A nanobody against a thioredoxin domain-containing protein

The starting design was a nanobody modelled against a thioredoxin domain-containing protein, resting its CDR3, CDR2 and part of its framework on a site made mostly of loops. All structures and effects on binding described here were computed with a model, not measured. Residues are numbered sequentially along each chain, not by an antibody scheme.

Target sequence: MSRVVSIKVVYAKWCPHCNPLTLEAMKKASSELGAKLELYDIDNPEQVKVADRLVEKYGEWSEDYVIPQVFFEYDDGKVEHVLTGQRTGVSATRQKIEELLKSEKYAKLKSAVQR

Starting nanobody: QLQLVESGGGLVQAGGSMRLSCAASGSISDYSMGWHRQAPGKQRELVAAISSDGTAYDDSVKGRFTISRDNTKNTVYLQMNSLKVEDTAVYYCARYKGDNTRRAYWGQGTQVTVSS

Backbone model:
């Protein structure tokens, strides 16, 4: 079973889907998976370069792409897009986060940490 | 095309106060709004933002600056109190294209200069 080594979050401080909702959830996930938490603030000129590349290569890209977007990097170097914020509202984004964290896949990733 | 016009900048002594305004040519009611600034030799940074879920501030201005809005006038304000020399910058108004999207409309900026 592949192990998550980092969680990468593309976000903005002004975005109610990101802060505190997604950031707190991914801080918890970072602890549970033993993964490094990497935050990429789109309002920071250096960090946004990384954020744009992550979204373009792995995420849901457009010129005005949705935030937050969350990626898991595995110990084999693969990067998986696991979450995109929902345009329909903060509650919809919360539901997607809960679906991720309650998923069978997530449970298996947590089990892999015990090895 | 949405136009954002900042006003209210100028010269002020340290410890003073200043209020910036940002007039939008269209409705801002359904959008998050923000103020950013760019100091000489530095990169543009978020100062304050306002959305339907409340406000957010950069740590360097928290307690001194207040963002507010008047949707009936399509205007956003930045009240700046206890100004410091390091607050000297060009201040830009932003309307974000959604409360969770990457790009924004930007104003041309207004200069704020704080003298010691």
């Amino acid at each position: 079973m592949s192990r998550v080594v980092s969680i990468k979050v593309v976000y903005a401080k002004w975005c109610p889907h990101c802060n505190p909702l997604t950031l707190e959830a991914m801080k918890k996930a970072s602890s549970e998976l033993g993964a490094k938490l990497e935050l990429y603030d789109i309002d920071n000129p250096e960090q946004v370069k990384v954020a744009d590349r992550l979204v373009e290569k792995y995420g849901e890209w457009s010129e005005d792409y949705v935030i937050p977007q969350v990626f898991f990097e595995y110990d084999d170097g693969k990067v998986e897009h696991v979450l995109t914020g929902q345009r329909t509202g903060v509650s919809a984004t919360r539901q997607k986060i809960e679906e991720l964290l309650k998923s069978e896949k997530y449970a298996k990733l947590k089990s892999a940490v015990q090895r | 095309q949405l136009q954002l016009v900042e006003s209210g900048g100028g010269l002020v002594q340290a410890g003073g106060s200043m209020r910036l305004s940002c007039a939008a040519s269209g409705s801002i009611s359904d959008y998050s709004m923000g103020w950013h600034r760019q100091a000489p030799g530095k990169q543009r940074e978020l100062v304050a933002a306002i959305s339907s879920d409340g406000t957010a501030y950069d740590d360097s201005v928290k307690g001194r600056f207040t963002i507010s809005r008047d949707n009936t006038k399509n205007t956003v304000y930045l009240q700046m109190n206890s100004l410091k020399v390091e607050d000297t910058a060009v201040y830009y108004c932003a309307r974000y294209k959604g409360d969770n999207t990457r790009r924004a409309y930007w104003g041309q900026g207004t200069q704020v200069t704080v003298s010691s």

The binder's Leu46, Ala49 and Tyr96 gathered around target Trp14, while its Asp53 and Asp99 lay against target Pro16, with Asp99 also hydrogen-bonded to the adjacent His17. In CDR3, Asn100 and Arg102 paired their backbones with those of target Ile67 and Tyr65. Arg102 also formed a salt bridge to target Asp52, and Arg103 rested on target Glu63 and Asp64. From the framework, His36 met target Asp43, and Gln43 met target Pro45 and Glu46.

Once serine stood in place of Thr101 in CDR3, predicted affinity was higher, and this mutant became the current lead. Neither residue did more than graze the target, but binder Arg102 and Arg103 gained backbone hydrogen bonds to target Asp64, while binder Asp99 lost its bond to His17. Removing the methyl group may have let the loop settle closer.

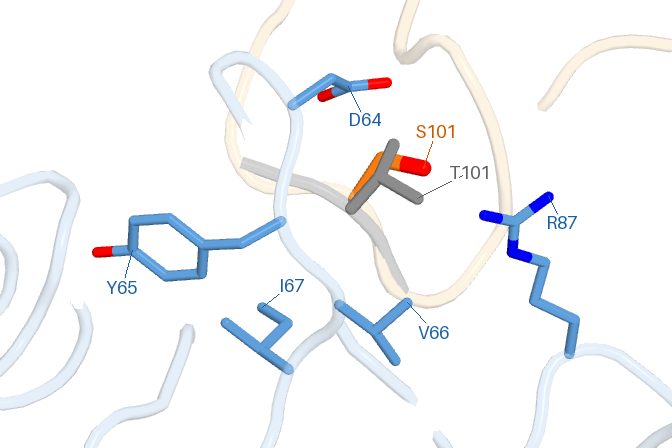
Serine in place of Thr101 near target Asp64, Tyr65 and Ile67, with the old side chain gray, the new one orange and target residues blue. In every panel, a dashed line is a polar contact in that particular model; only those that persist from model to model count as bonds in the text.

Predicted affinity with tyrosine in place of Arg102 was greatly reduced. The arginine had lain against target Ile42, Asp64 and Tyr65 while pairing with Asp52, and the mutant could not be placed with confidence. A rigid, neutral ring probably could not replace a long, positively charged chain.

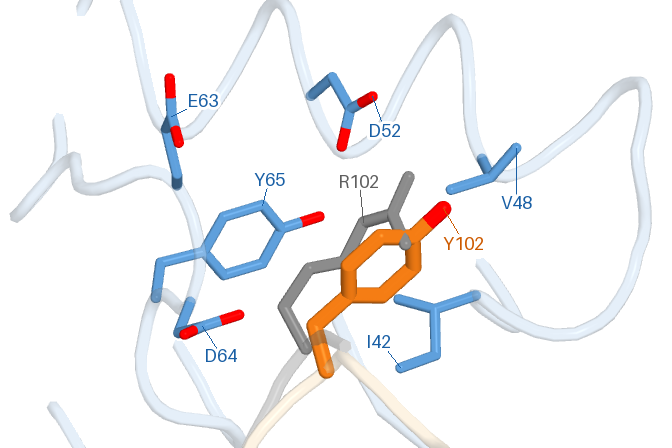
Tyrosine in place of Arg102, with target Ile42, Asp52, Asp64 and Tyr65.

With methionine in place of Ser51 in CDR2 and lysine in place of Arg102, the modelled complex seemed more loosely bound. Methionine reached target Trp14 and lysine kept the salt bridge to target Asp52, but both backbone bonds to target Asp64 disappeared. Neither mutation could be blamed separately.

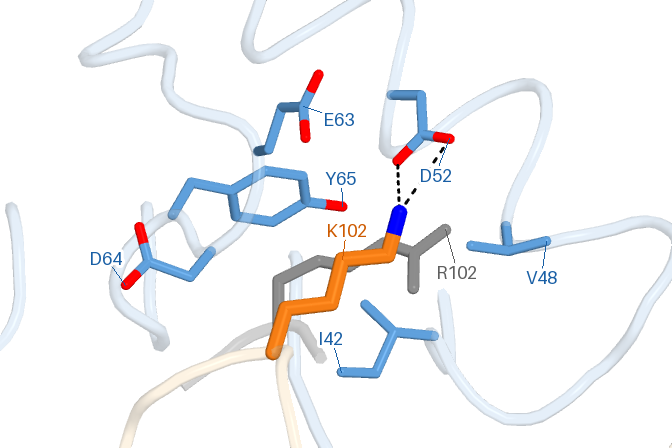
Lysine in place of Arg102, with target Ile42, Asp52, Asp64 and Tyr65.

Once tyrosine stood in place of Ser101, computed affinity was lower. The ring met target Asp64 and Val66 and hydrogen-bonded to Arg87, yet binder Arg102 and Arg103 lost their backbone bonds to Asp64. Like the threonine before it, a side chain larger than serine seemed to hinder the loop's fit.

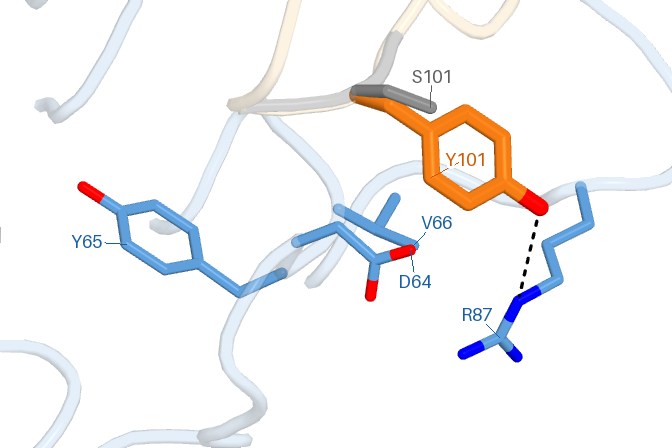
Tyrosine in place of Ser101, with target Asp64, Val66 and Arg87.

Expected affinity with tyrosine in place of Gly98 in CDR3 was essentially unchanged, and the mutation was not kept. Glycine had only brushed target Trp14, whereas tyrosine leaned on target Arg87 and hydrogen-bonded to it. The loop's loss of bonds to target Gln86 and Asp64 may have cancelled that gain.

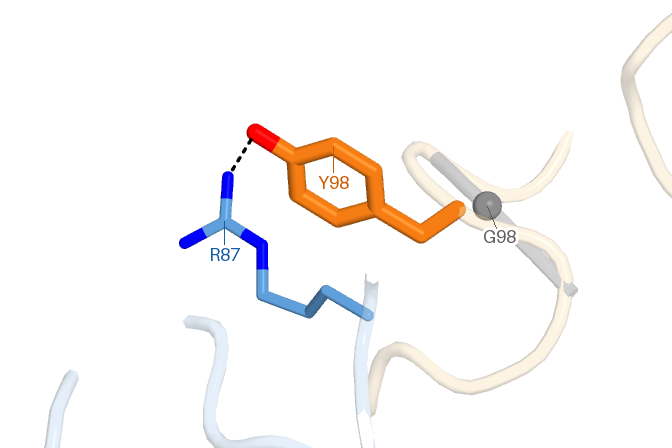
Tyrosine in place of Gly98, with target Arg87.

With proline in place of Arg102, the complex was predicted to be more loosely bound. Proline still touched target Ile42 and Tyr65, but it has neither a charge nor a backbone amide hydrogen. The salt bridge to target Asp52 and the backbone bonds to Asp64 and Tyr65 were gone, which plausibly explained the decline.

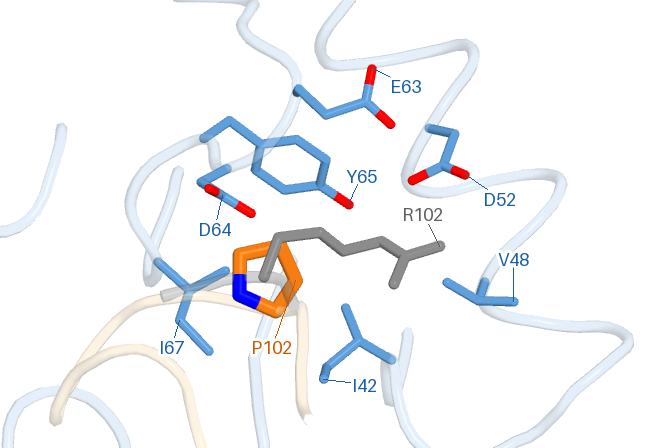
Proline in place of Arg102, with target Ile42, Asp52, Asp64 and Tyr65.

Once the binder carried methionine in place of Asp53 and tyrosine in place of Asp99, predicted affinity was lower. Methionine preserved the CDR2 contact with target Pro16, but tyrosine only skimmed the proline on which Asp99 had rested. Binder Arg102 also lost contact with target Ile42, suggesting that the pair disturbed CDR3 more widely.

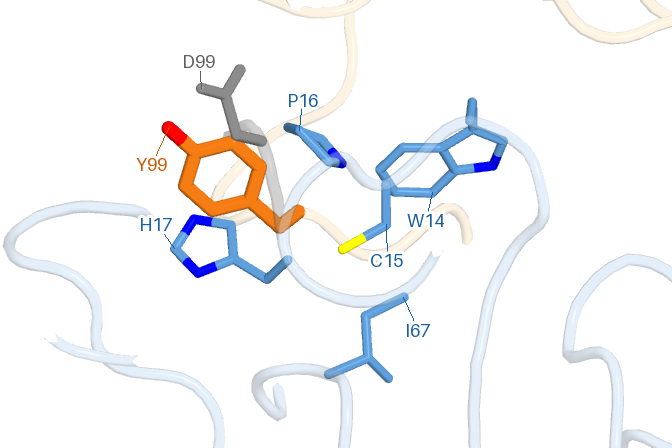
Tyrosine in place of Asp99, with target Trp14, Cys15, Pro16 and His17.

Computed affinity with asparagine in place of Ser51 was improved, and this mutant became the current lead. Serine had scarcely reached target Pro16. The longer amide lay against it and hydrogen-bonded to the backbone of target Trp14, probably giving CDR2 a firmer foothold.

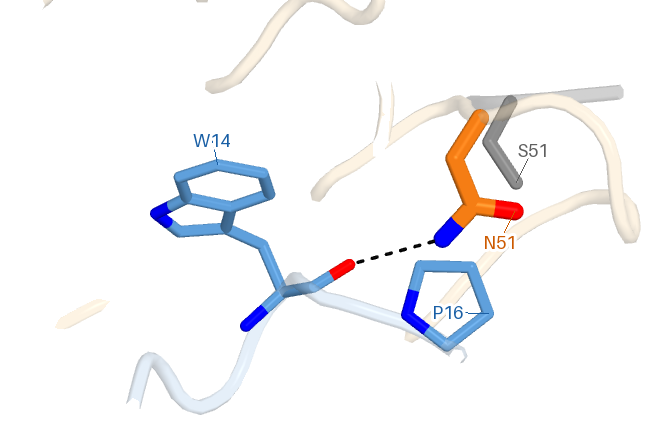
Asparagine in place of Ser51, with target Trp14 and Pro16.

With phenylalanine in place of Asn100 and methionine in place of Arg102, the modelled complex seemed far more loosely bound. No reliable arrangement emerged. Asn100 had bonded to the backbones of target Ile67 and Gln86, and Arg102 had paired with target Asp52, so two hydrophobic side chains probably suited this polar stretch poorly.

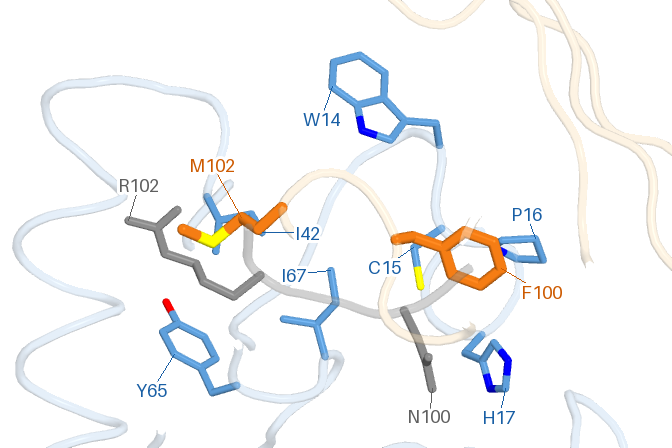
Phenylalanine in place of Asn100 and methionine in place of Arg102, with target His17, Ile42, Tyr65 and Ile67.

Once glutamate stood in place of Tyr96 and asparagine in place of Arg103, expected affinity was much lower. The original residues had touched target Trp14 and the acidic pair Glu63 and Asp64, respectively, but the mutant's position was too uncertain to assign contacts. Losing the ring, making CDR3 more negative, or both could have been responsible.

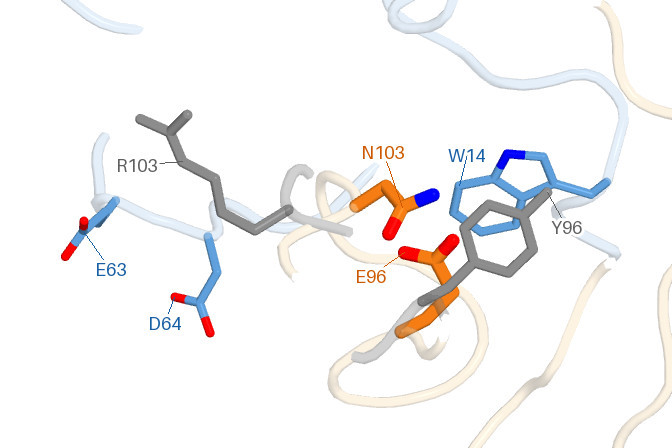
Glutamate in place of Tyr96 and asparagine in place of Arg103, with target Trp14, Glu63 and Asp64.

Predicted affinity with lysine in place of Arg103 was about the same, and arginine was retained. Lysine kept the backbone bond to target Asp64 and exchanged a hydrogen bond to the backbone of target Glu63 for a salt bridge with its side chain. Either positive residue apparently suited this acidic patch.

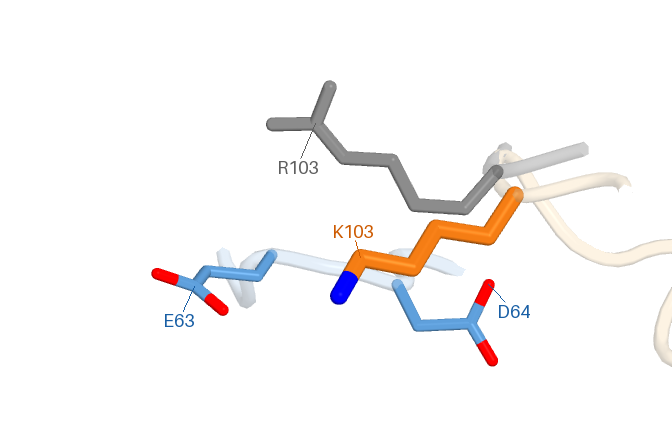
Lysine in place of Arg103, with target Glu63 and Asp64.

With valine in place of Ser32 in CDR1 and arginine in place of Lys97 in CDR3, the modelled complex seemed more tightly bound, and both mutations entered the current lead. Serine had made no steady contact, whereas valine set a hydrophobic surface against target Trp14. Arginine lay on target Asp64 as lysine had. Elsewhere, binder Leu46 shifted from target Lys13 and Trp14 to Asp43, and binder Asp99 regained its bond to target His17. The valine contact was a plausible cause, although neither mutation was tested alone.

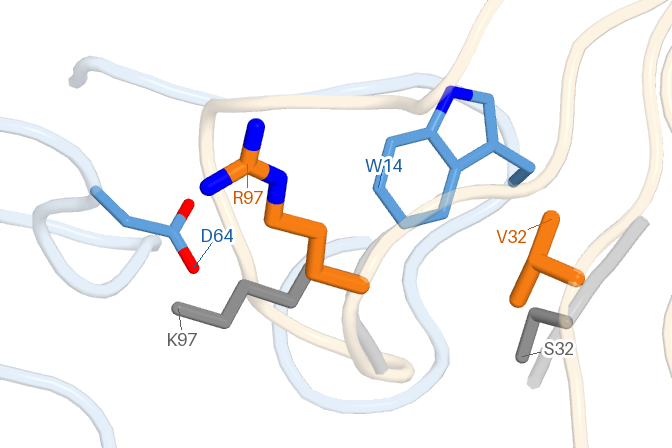
Valine in place of Ser32 and arginine in place of Lys97, with target Trp14 and Asp64.

Once glutamate stood in place of Asp99, computed affinity was little changed, and the current lead kept aspartate. The longer acid preserved the contact with target Pro16 and the hydrogen bond to His17, and its added packing against that histidine brought no evident benefit.

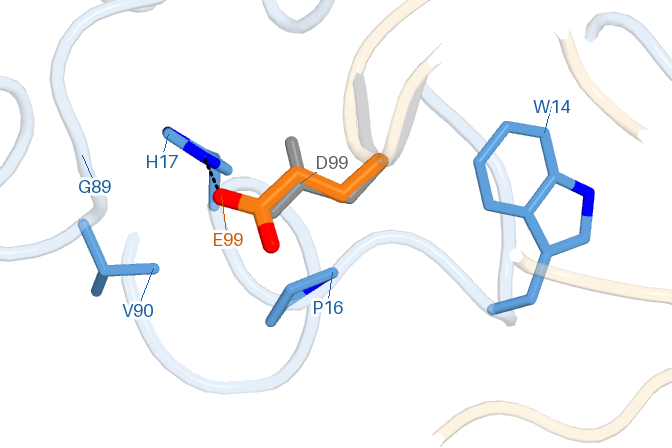
Glutamate in place of Asp99, with target Pro16 and His17.

Expected affinity with glycine in place of Asp99 was sharply reduced. Without a side chain, the position lost its hold on target Pro16 and His17, and binder Asn51 lost its bond to target Trp14. Greater loop flexibility may have added to the cost.

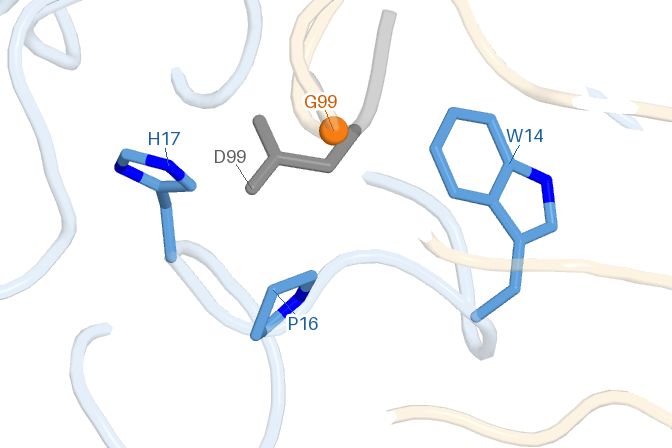
Glycine in place of Asp99, with target Trp14, Pro16 and His17.

With valine in place of Ala49 in CDR2, the complex was predicted to be far more loosely bound. Both residues lay against target Trp14, and only the contact between binder Ala56 and target Lys13 was lost. The contacts did not explain so large a fall, though a branched side chain may have crowded the tryptophan.

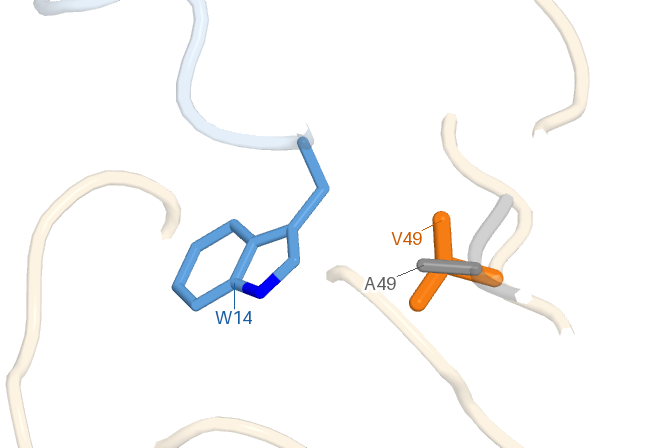
Valine in place of Ala49, with target Trp14.

Once the binder carried asparagine in place of Tyr96 and lysine in place of Arg102, predicted affinity was much lower. Asparagine hardly reached target Trp14, which the tyrosine had rested against. Lysine again kept the salt bridge to target Asp52 while the backbone bonds to Asp64 vanished, so both mutations may have contributed.

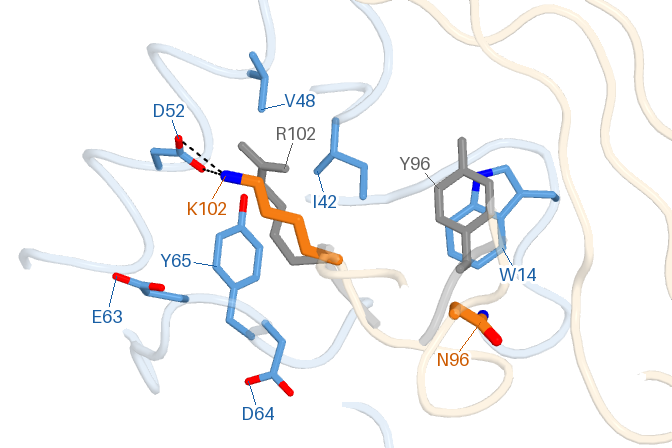
Asparagine in place of Tyr96 and lysine in place of Arg102, with target Trp14, Asp52, Asp64 and Tyr65.

Computed affinity with valine in place of Ala56 in CDR2 and glutamate in place of Asp99 was improved, making this mutant the current lead. Glutamate held target Pro16 and His17, but it had made little difference alone, which pointed to the valine or the combination. Valine touched target Lys13 less than alanine had, while binder Leu46 moved back to that lysine from target Asp43. The contacts offered no clear reason for the gain.

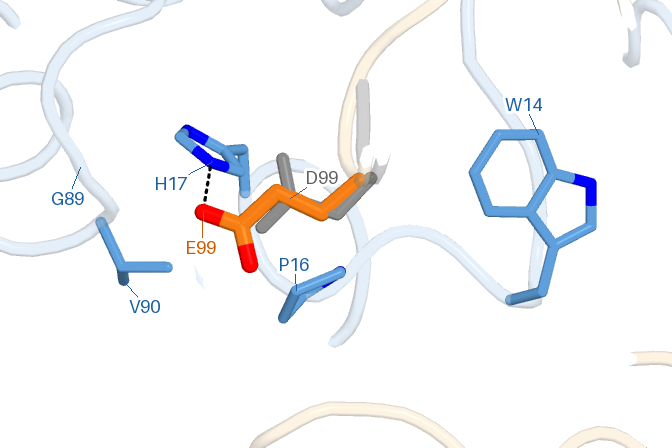
Glutamate in place of Asp99, with target Trp14, Pro16 and His17.

With methionine in place of the binder's Ser52 in CDR2 and histidine in place of Glu99, the modelled complex seemed much more loosely bound. Methionine made fuller contact with target Pro16, and histidine reproduced the glutamate's contacts, while binder Asn100 switched a hydrogen bond from target Gln86 to Ile67. These modest shifts left the result unexplained. The lost negative charge or the added bulk might have mattered.

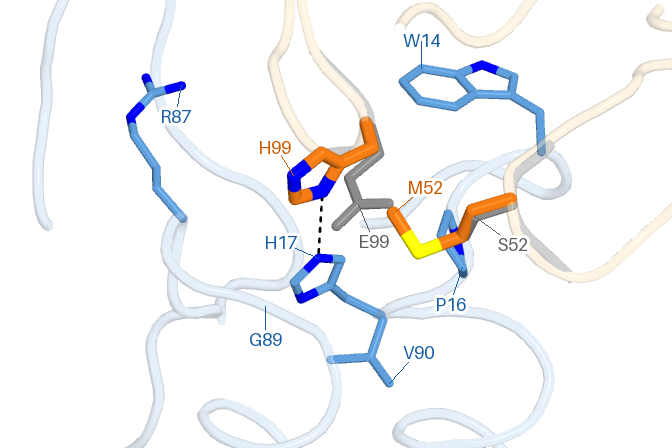
Methionine in place of Ser52 and histidine in place of Glu99, with target Trp14, Pro16 and His17.

Once glutamate stood in place of Asn100 and phenylalanine in place of Arg102, expected affinity was far lower. No dependable binding geometry was found. Both residues that had paired with the target backbone at Ile67 and Tyr65 were replaced, and the shift toward negative charge was probably unwelcome near target Asp52 and Asp64.

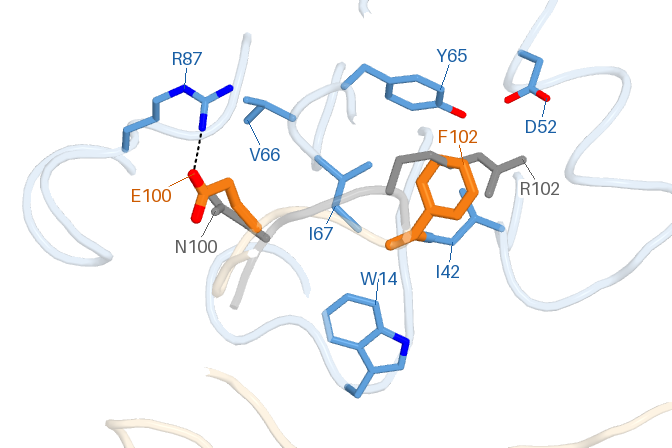
Glutamate in place of Asn100 and phenylalanine in place of Arg102, with target Ile42, Asp52, Tyr65 and Ile67.

The best design overall carried valine in place of Ser32, asparagine in place of Ser51, valine in place of Ala56, arginine in place of Lys97, glutamate in place of Asp99 and serine in place of Thr101. It was predicted to bind far better than the starting nanobody, with a confidently modelled interface.

Final nanobody: QLQLVESGGGLVQAGGSMRLSCAASGSISDYVMGWHRQAPGKQRELVAAINSDGTVYDDSVKGRFTISRDNTKNTVYLQMNSLKVEDTAVYYCARYRGENSRRAYWGQGTQVTVSS

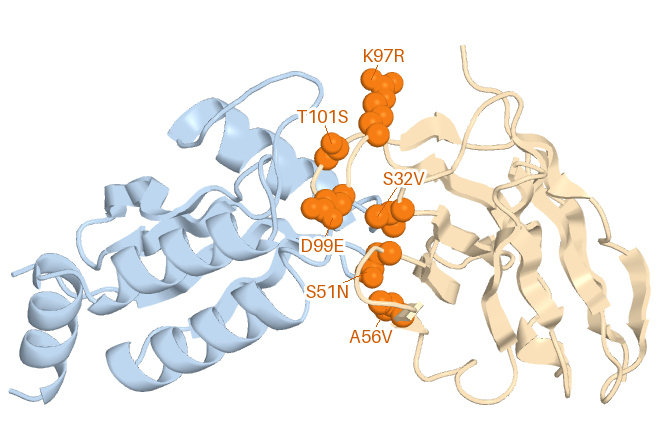
The whole final complex, with the target pale blue, the binder pale orange and the side chains that differ from the start as orange spheres.

Against this target, the predictions favored a CDR3 that paired its backbone with the loop from target Asp64 to Ile67. On the binder, that meant asparagine at 100, a small serine at 101, arginine at 102 to reach target Asp52, and arginine or lysine at 103 beside target Glu63. They also favored aspartate or glutamate at binder position 99, facing target Pro16 and His17. Around target Trp14, the preferred binder residues were tyrosine at 96, a small alanine at 49 and a hydrogen-bonding asparagine at 51. The binder's Val32, Arg97 and Val56 were favored too, though each was tested only as part of a pair.

The predictions disfavored replacing binder Arg102, removing the acid at 99, or adding bulk at 49 or 101, and every double mutant that altered Tyr96 or Asn100 fared much worse. New side-chain contacts brought no predicted gain when they came with the loss of the backbone hydrogen bonds to target Asp64.